User: The target is a LytTR family transcriptional regulator from Eubacterium ventriosum, possibly just one domain of it: MLELKDGRKIIINSIVYTTFSGHYVTIFMSDGEQIQTRSTQKDFEKMMESFGQLIPSFKGVMVNLEQVDGIEEDRFRMKDGEFVPISRRKYGEVKKQYTDFLMKKLMEKEET

The starting binder is a nanobody: EVQLVESGGGLVQAGGSLRLSCVASGIPISDLPLAWYRQPPGNERDWVATIVGDRIKYADSVKGRFTVSRDNAKNTLYLQMNSLEPEDTATYYCWDLVRNIWGQGTLVTVSS

Computed backbone of the complex, before any changes:
């Protein structure tokens, strides 16, 4: 559960991706809702770090790996049909982060 | 275009051995993060093994009996299955984790 500065509470798994512009983060939700909150990119990324499922994919963009359906044409294909860009320069790193995320989920299911 | 084609399934007696193949096209198999899954009749797909680079992981139910390997010259992933049991009866699938691409499957039937 993520609590915004204005008191609103958001379920992390409902976040599809986020964009940063100026002093604001825009949070794109799985139900189509867009939520905007004041934060720096660094502060927002730090707050999200403990959940382990949002990663930077492109300048000013974070993607929720739980909402990814796969990689297609060097972009994340999202479960809701959206595409989220992956930086060409960071593609190998981002692909590795996604692969590691998938491996972790597989091992967690095996242990239950 | 990445395509995966499984083969090598068939009928085998309990205690026997079988080797499955997954032939990849469109990209070198050494660059693919791959998994074997199986779907027993009337059940959900179960994870069997994953190979990413030099890292190989196995489900507890197949450890010591199944071995994953690659032949880069043939662009083929193998699943060597030893000490087969009737509960290993399933359709076996090869899966590209990152691209979320599945093969058509190959049926393995283990008789008592």
């Amino acid at each position: 559960m993520l609590e915004l500065k204005d008191g609103r509470k958001i379920i992390i798994n409902s976040i599809v991706y986020t964009t940063f512009s100026g002093h604001y983060v825009t949070i794109f939700m799985s139900d189509g809702e867009q939520i905007q909150t004041r934060s720096t990119q660094k502060d927002f990324e730090k707050m999200m770090e403990s959940f382990g499922q949002l990663i930077p994919s492109f300048k000013g963009v974070m993607v929720n790996l739980e909402q990814v359906d796969g990689i297609e044409e060097d972009r994340f294909r999202m479960k809701d049909g959206e595409f989220v860009p992956i930086s060409r320069r960071k593609y190998g790193e981002v692909k590795k982060q996604y692969t590691d995320f998938l491996m972790k989920k597989l091992m967690e299911k095996e242990e239950t | 275009e990445v395509q995966l084609v499984e083969s090598g399934g068939g009928l085998v007696q309990a205690g026997g051995s079988l080797r499955l193949s997954c032939v990849a096209s469109g990209i070198p198999i050494s660059d693919l993060p791959l998994a074997w899954y199986r779907q027993p009749p009337g059940n959900e797909r179960d994870w069997v093994a994953t190979i990413v680079g030099d890292r190989i992981k196995y489900a507890d139910s197949v450890k010591g009996r199944f071995t994953v390997s690659r032949d880069n010259a043939k662009n083929t992933l193998y699943l060597q299955m030893n000490s087969l049991e009737p509960e290993d009866t399933a359709t076996y699938y090869c899966w590209d984790l990152v691209r979320n691409i599945w093969g058509q499957g190959t049926l393995v039937t283990v008789s008592s």

Where do they meet?

Reply: The binder covers a largely hydrophobic helical stretch of the target, including L102, M103, L106 and M107, while its CDR3 hydrogen-bonds to a strand at target D69 and I71. Numbering is sequential along each chain, with no antibody scheme. All structures and binding effects here come from prediction, so they are plausible estimates rather than measurements.

User: Binder N100, in CDR3, hydrogen-bonds to target D69, including its backbone. What does N100S do?

Reply: Predicted binding is reduced, and the model cannot place the variant reliably. Serine is probably too short to make the same bonds.

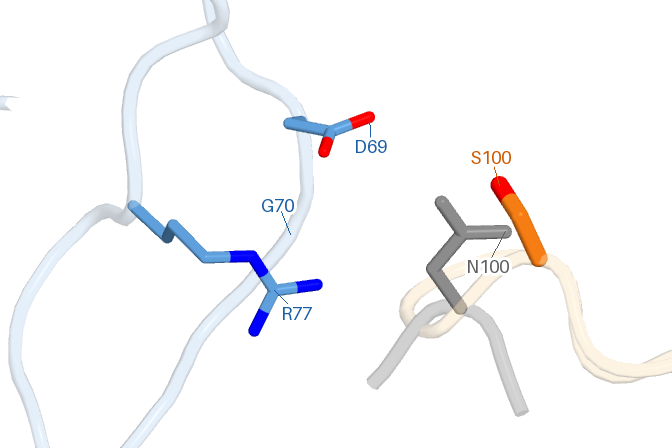
N100S beside target D69, G70 and R77, with the old side chain gray, the new one orange and target residues blue. These views use one predicted model apiece and draw its polar contacts as dashes; some don't hold up in repeat predictions, and the text doesn't count them.

User: And K57E? That CDR2 lysine rests against target M107.

Reply: The predicted effect is negative, with no dependable binding mode. The contacts leave the cause unclear, and the starting design remains the baseline.

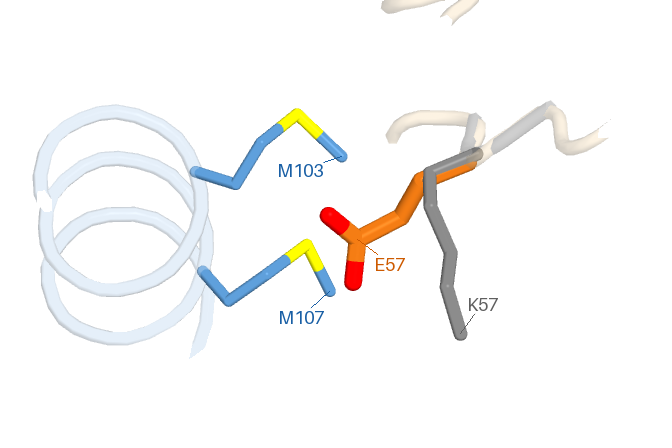
K57E, laid onto the earlier design's pose, near target M103 and M107.

User: In CDR1, D31 only grazes target K95. How does D31E fare?

Reply: Predicted binding is improved, so this variant becomes the baseline. Glutamate keeps the charge and adds reach, but it too only grazes K95, so the contacts don't explain the gain.

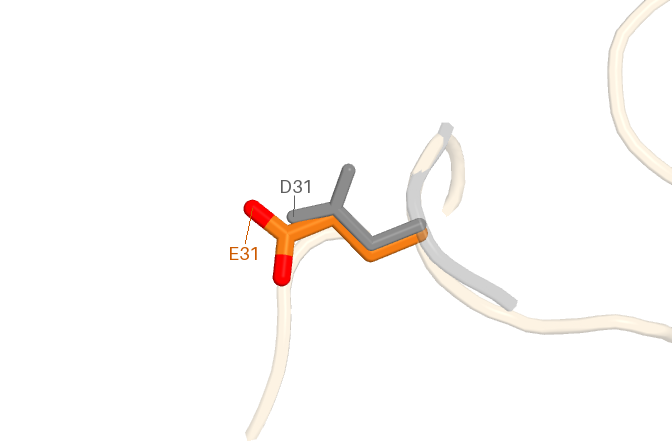
D31E, with no target residue close enough to be drawn.

User: T50, in CDR2, lies against target M103. What about T50F?

Reply: Predicted binding is essentially unchanged. The ring spreads over target M103, L106 and M107, yet the wider hydrophobic contact brings no clear benefit. The baseline keeps T50.

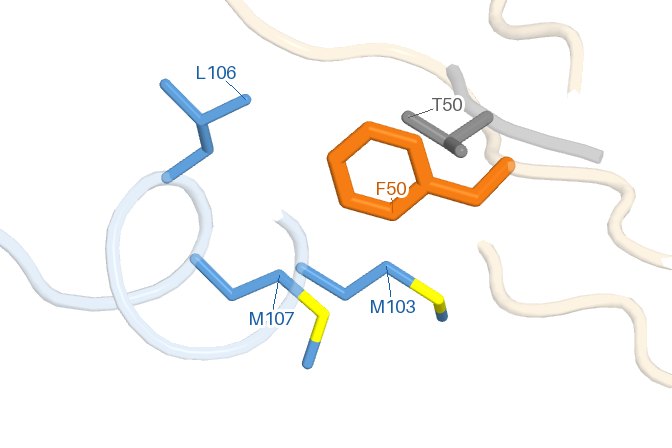
T50F with target M103, L106 and M107.

User: P33, in CDR1, brushes target T99. What happens with P33D?

Reply: The predicted effect is positive, and D33 joins E31 in the baseline. The aspartate lightly touches target K95 and T99, and binder R99 no longer sits close to the like-charged K95. A better charge balance around that lysine may be the reason.

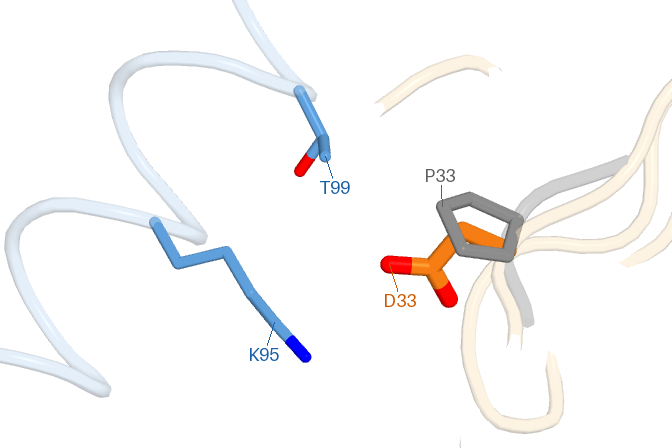
P33D near target K95 and T99.

User: Take R55Y+R99K. R55, in CDR2, has no consistent target contact, and R99, in CDR3, now hydrogen-bonds through its backbone to target R77.

Reply: Predicted binding is greatly reduced. Y55 also finds no lasting partner and K99 retains the backbone bond, so the contacts offer no explanation, and neither replacement can be blamed individually.

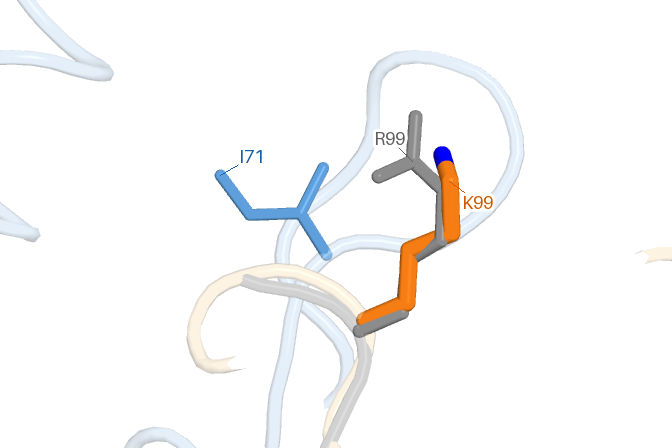
The R99K replacement beside target I71.

User: V98, in CDR3, forms a backbone-to-backbone hydrogen bond with target I71 and nestles against I71 and K95. Does V98F suit that spot?

Reply: The predicted effect is strongly negative, and the variant's placement is uncertain. Valine is compact and favors strand geometry, whereas a bulky ring probably crowds the site and disturbs the backbone pairing.

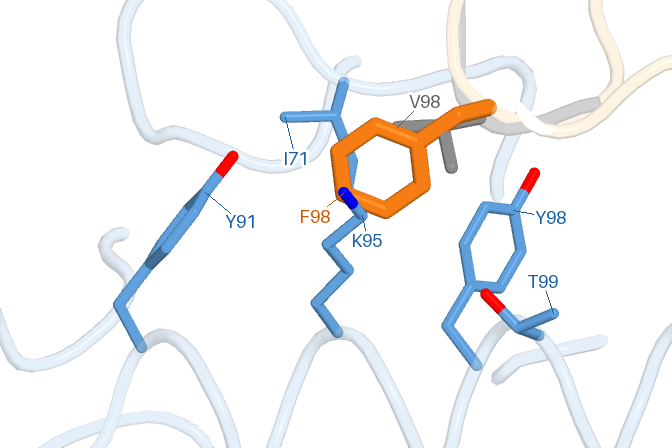
V98F among target I71, Y91, K95, Y98 and T99.

User: What about D33Q, given the light contact D33 has with target K95 and T99?

Reply: Here predicted binding is sharply reduced, and no reliable complex emerges. Glutamine is longer and uncharged, which supports the idea that a short acid suits the neighborhood of K95.

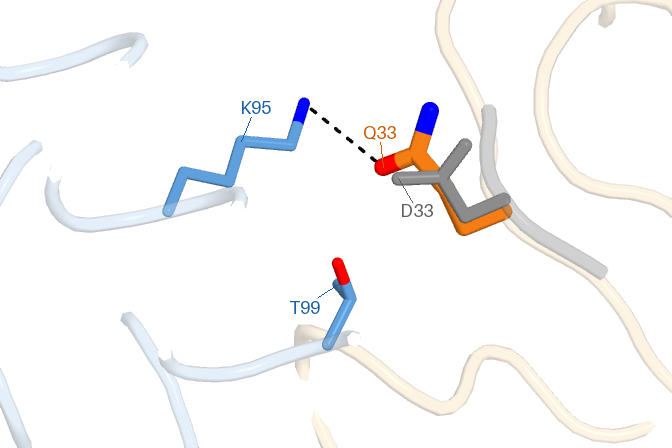
D33Q near target K95 and T99.

User: R99D reverses the charge of the residue whose backbone bonds to target R77. What follows?

Reply: A large negative effect is predicted, with no trustworthy pose. A backbone bond alone doesn't account for this. Arginine may help shape the loop, or aspartate may be repelled by the acidic target D69.

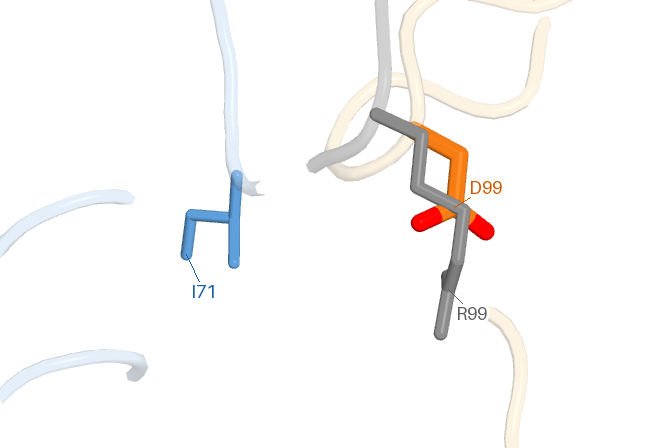
R99D beside target I71.

User: L97, also in CDR3, just skims target Y98, L102 and M103. How about L97T?

Reply: Predicted binding is much reduced, and the model settles on no clear arrangement. Despite its light contacts, leucine may shield this hydrophobic surface or support the loop in a way that small, polar threonine cannot.

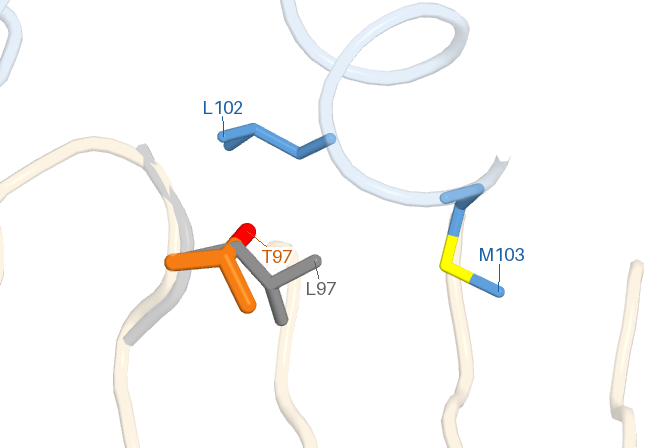
L97T, laid onto the earlier design's pose, near target L102 and M103.

User: N100Q lengthens the amide side chain that hydrogen-bonds to target D69. What is the result?

Reply: The predicted effect is negative. Q100 lies against target D69 and G70 and hydrogen-bonds to target Y98, but loses the D69 bonds. The extra methylene seems to move the amide out of register.

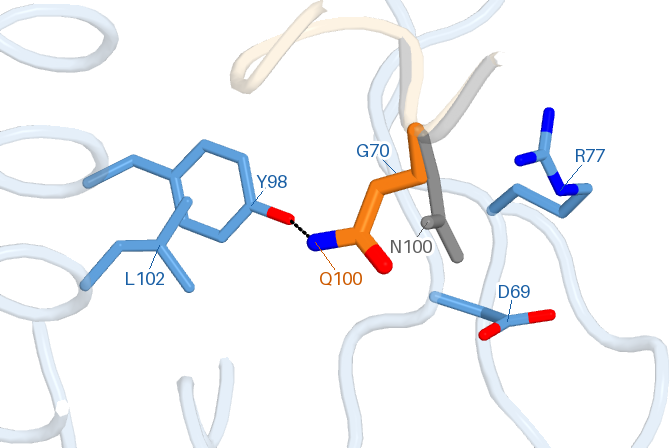
N100Q with target D69, G70, R77, Y98 and L102.

User: And N100D, which keeps the shape of that D69-bonding asparagine?

Reply: Predicted binding is heavily reduced. D100 only brushes target D69 and R77, and binder R99 loses its bond to R77, although binder K57 and L97 gain contact with target M103 and L102, respectively. Aspartate lacks the amide's hydrogen-bond donor and probably repels D69.

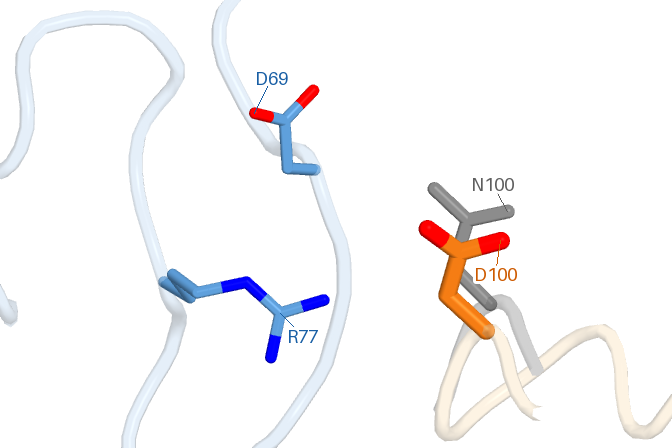
N100D near target D69 and R77.

User: What does T50F+K57E do? In this baseline, T50 lies against target M103 and K57 only grazes it.

Reply: The predicted effect is strongly positive, making this the new baseline. F50 covers target M103, L106 and M107, and E57 rests on M107. Binder R55 also gains contact with M103, and binder W95 with L106, suggesting a snugger fit along the helix.

Separately, T50F is neutral and K57E unfavorable, but those variants lack D33, and the K57E one also lacks E31. The replacements may depend on each other or on the CDR1 changes, so neither earns the credit alone.

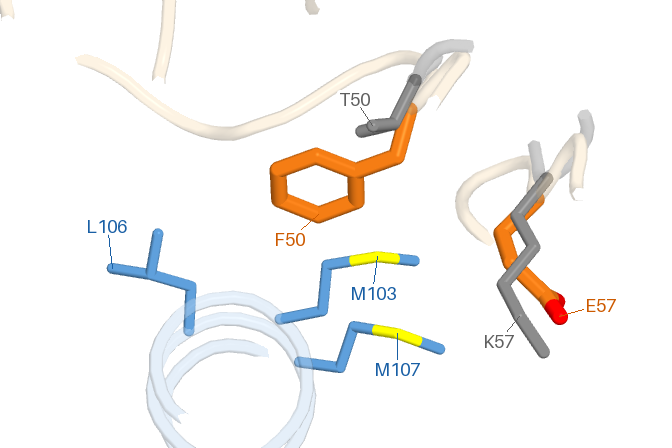
T50F+K57E with target M103, L106 and M107.

User: Consider D33G+E57F. D33 lightly touches target K95 and T99, while E57 rests on target M107.

Reply: Predicted binding is greatly reduced, and the variant has no reliable placement. Glycine removes the acid near K95 and may loosen CDR1, while phenylalanine may crowd M107. Either or both could be responsible.

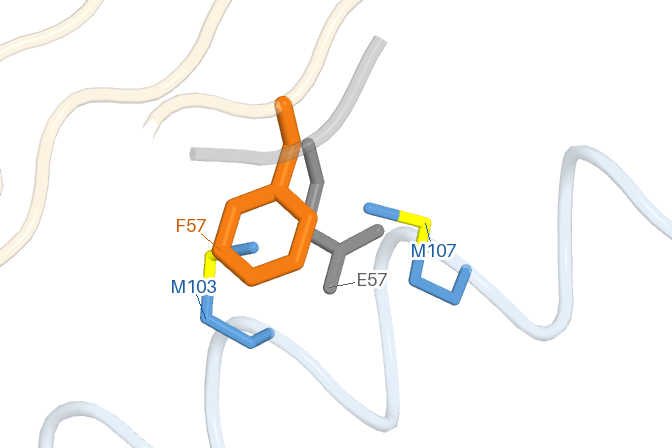
The E57F replacement near target M103 and M107.

User: What about R55K+L97V? R55 now leans on target M103, and L97 skims target Y98, L102 and M103.

Reply: The predicted effect is very negative. K55 holds no consistent contact, and V97 grazes only Y98 and L102. Both positions let go of M103, which may explain the loss, though their shares cannot be separated.

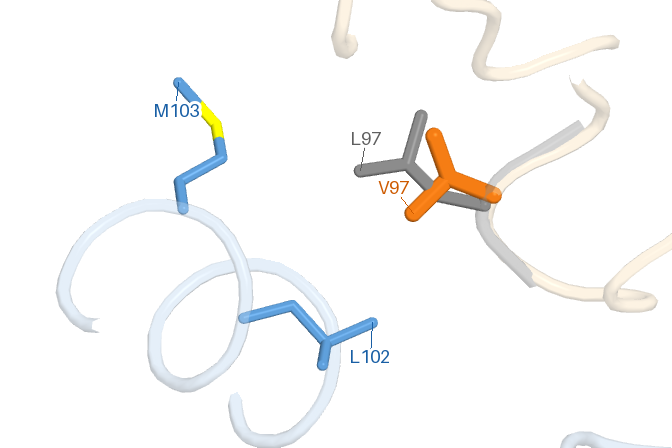
The L97V replacement near target L102 and M103.

User: How does N100Y fare, with an aromatic ring in place of the amide bonded to target D69?

Reply: Predicted binding is reduced by a wide margin. Y100 lies against target D69 and G70 without the hydrogen bonds. Binder L97 gains a backbone bond to target Y98, but binder E57 loses contact with M107. Bulk apparently cannot substitute for a well-placed amide.

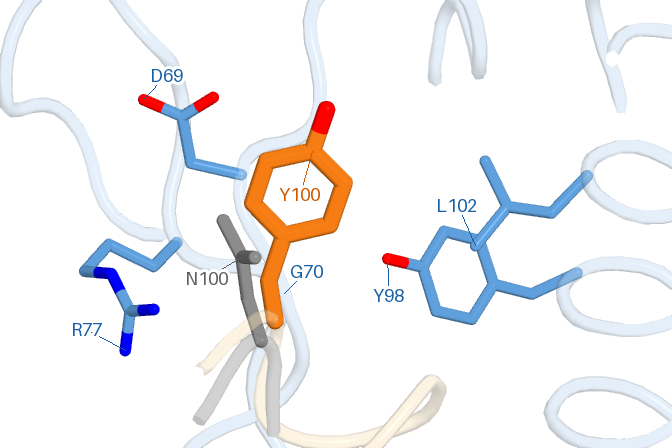
N100Y with target D69, G70, R77, Y98 and L102.

User: Which design comes out best overall?

Reply: It is D31E+P33D+T50F+K57E, with a confidently modelled interface and predicted binding greatly improved over the start: EVQLVESGGGLVQAGGSLRLSCVASGIPISELDLAWYRQPPGNERDWVAFIVGDRIEYADSVKGRFTVSRDNAKNTLYLQMNSLEPEDTATYYCWDLVRNIWGQGTLVTVSS

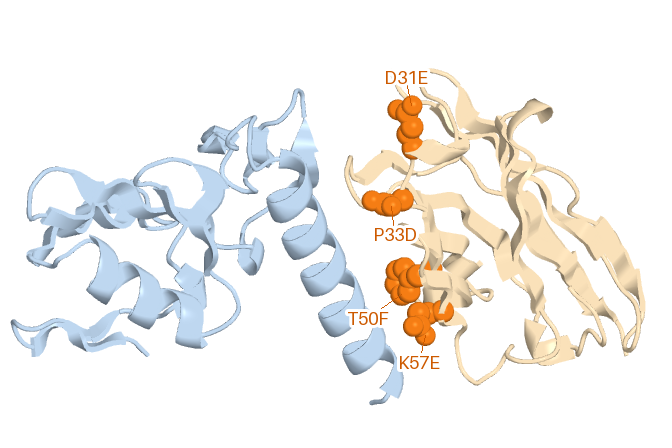
The whole final complex, with the target pale blue, the binder pale orange and side chains that differ from the start as orange spheres.

User: So what does this target want from a binder?

Reply: The predictions favor two anchors. At the target's strands, binder V98 pairs with I71, the R99 backbone bonds to R77, and N100 bonds to D69. This calls for a compact hydrophobic residue at 98, arginine retained at 99, and asparagine at 100, where shorter, longer, acidic and aromatic alternatives all do worse.

On the helix, binder W47, F50, V52, R55, E57 and W95 together cover target M103, L106, M107 and E110. The predictions favor an aromatic ring at 50 combined with glutamate at 57, in a design that also has E31 and D33 near target K95.

They argue against bulk at 98, an acid at 99 or 100, and giving up D33 or L97, whose contacts are light but whose replacement accompanies a large predicted loss each time.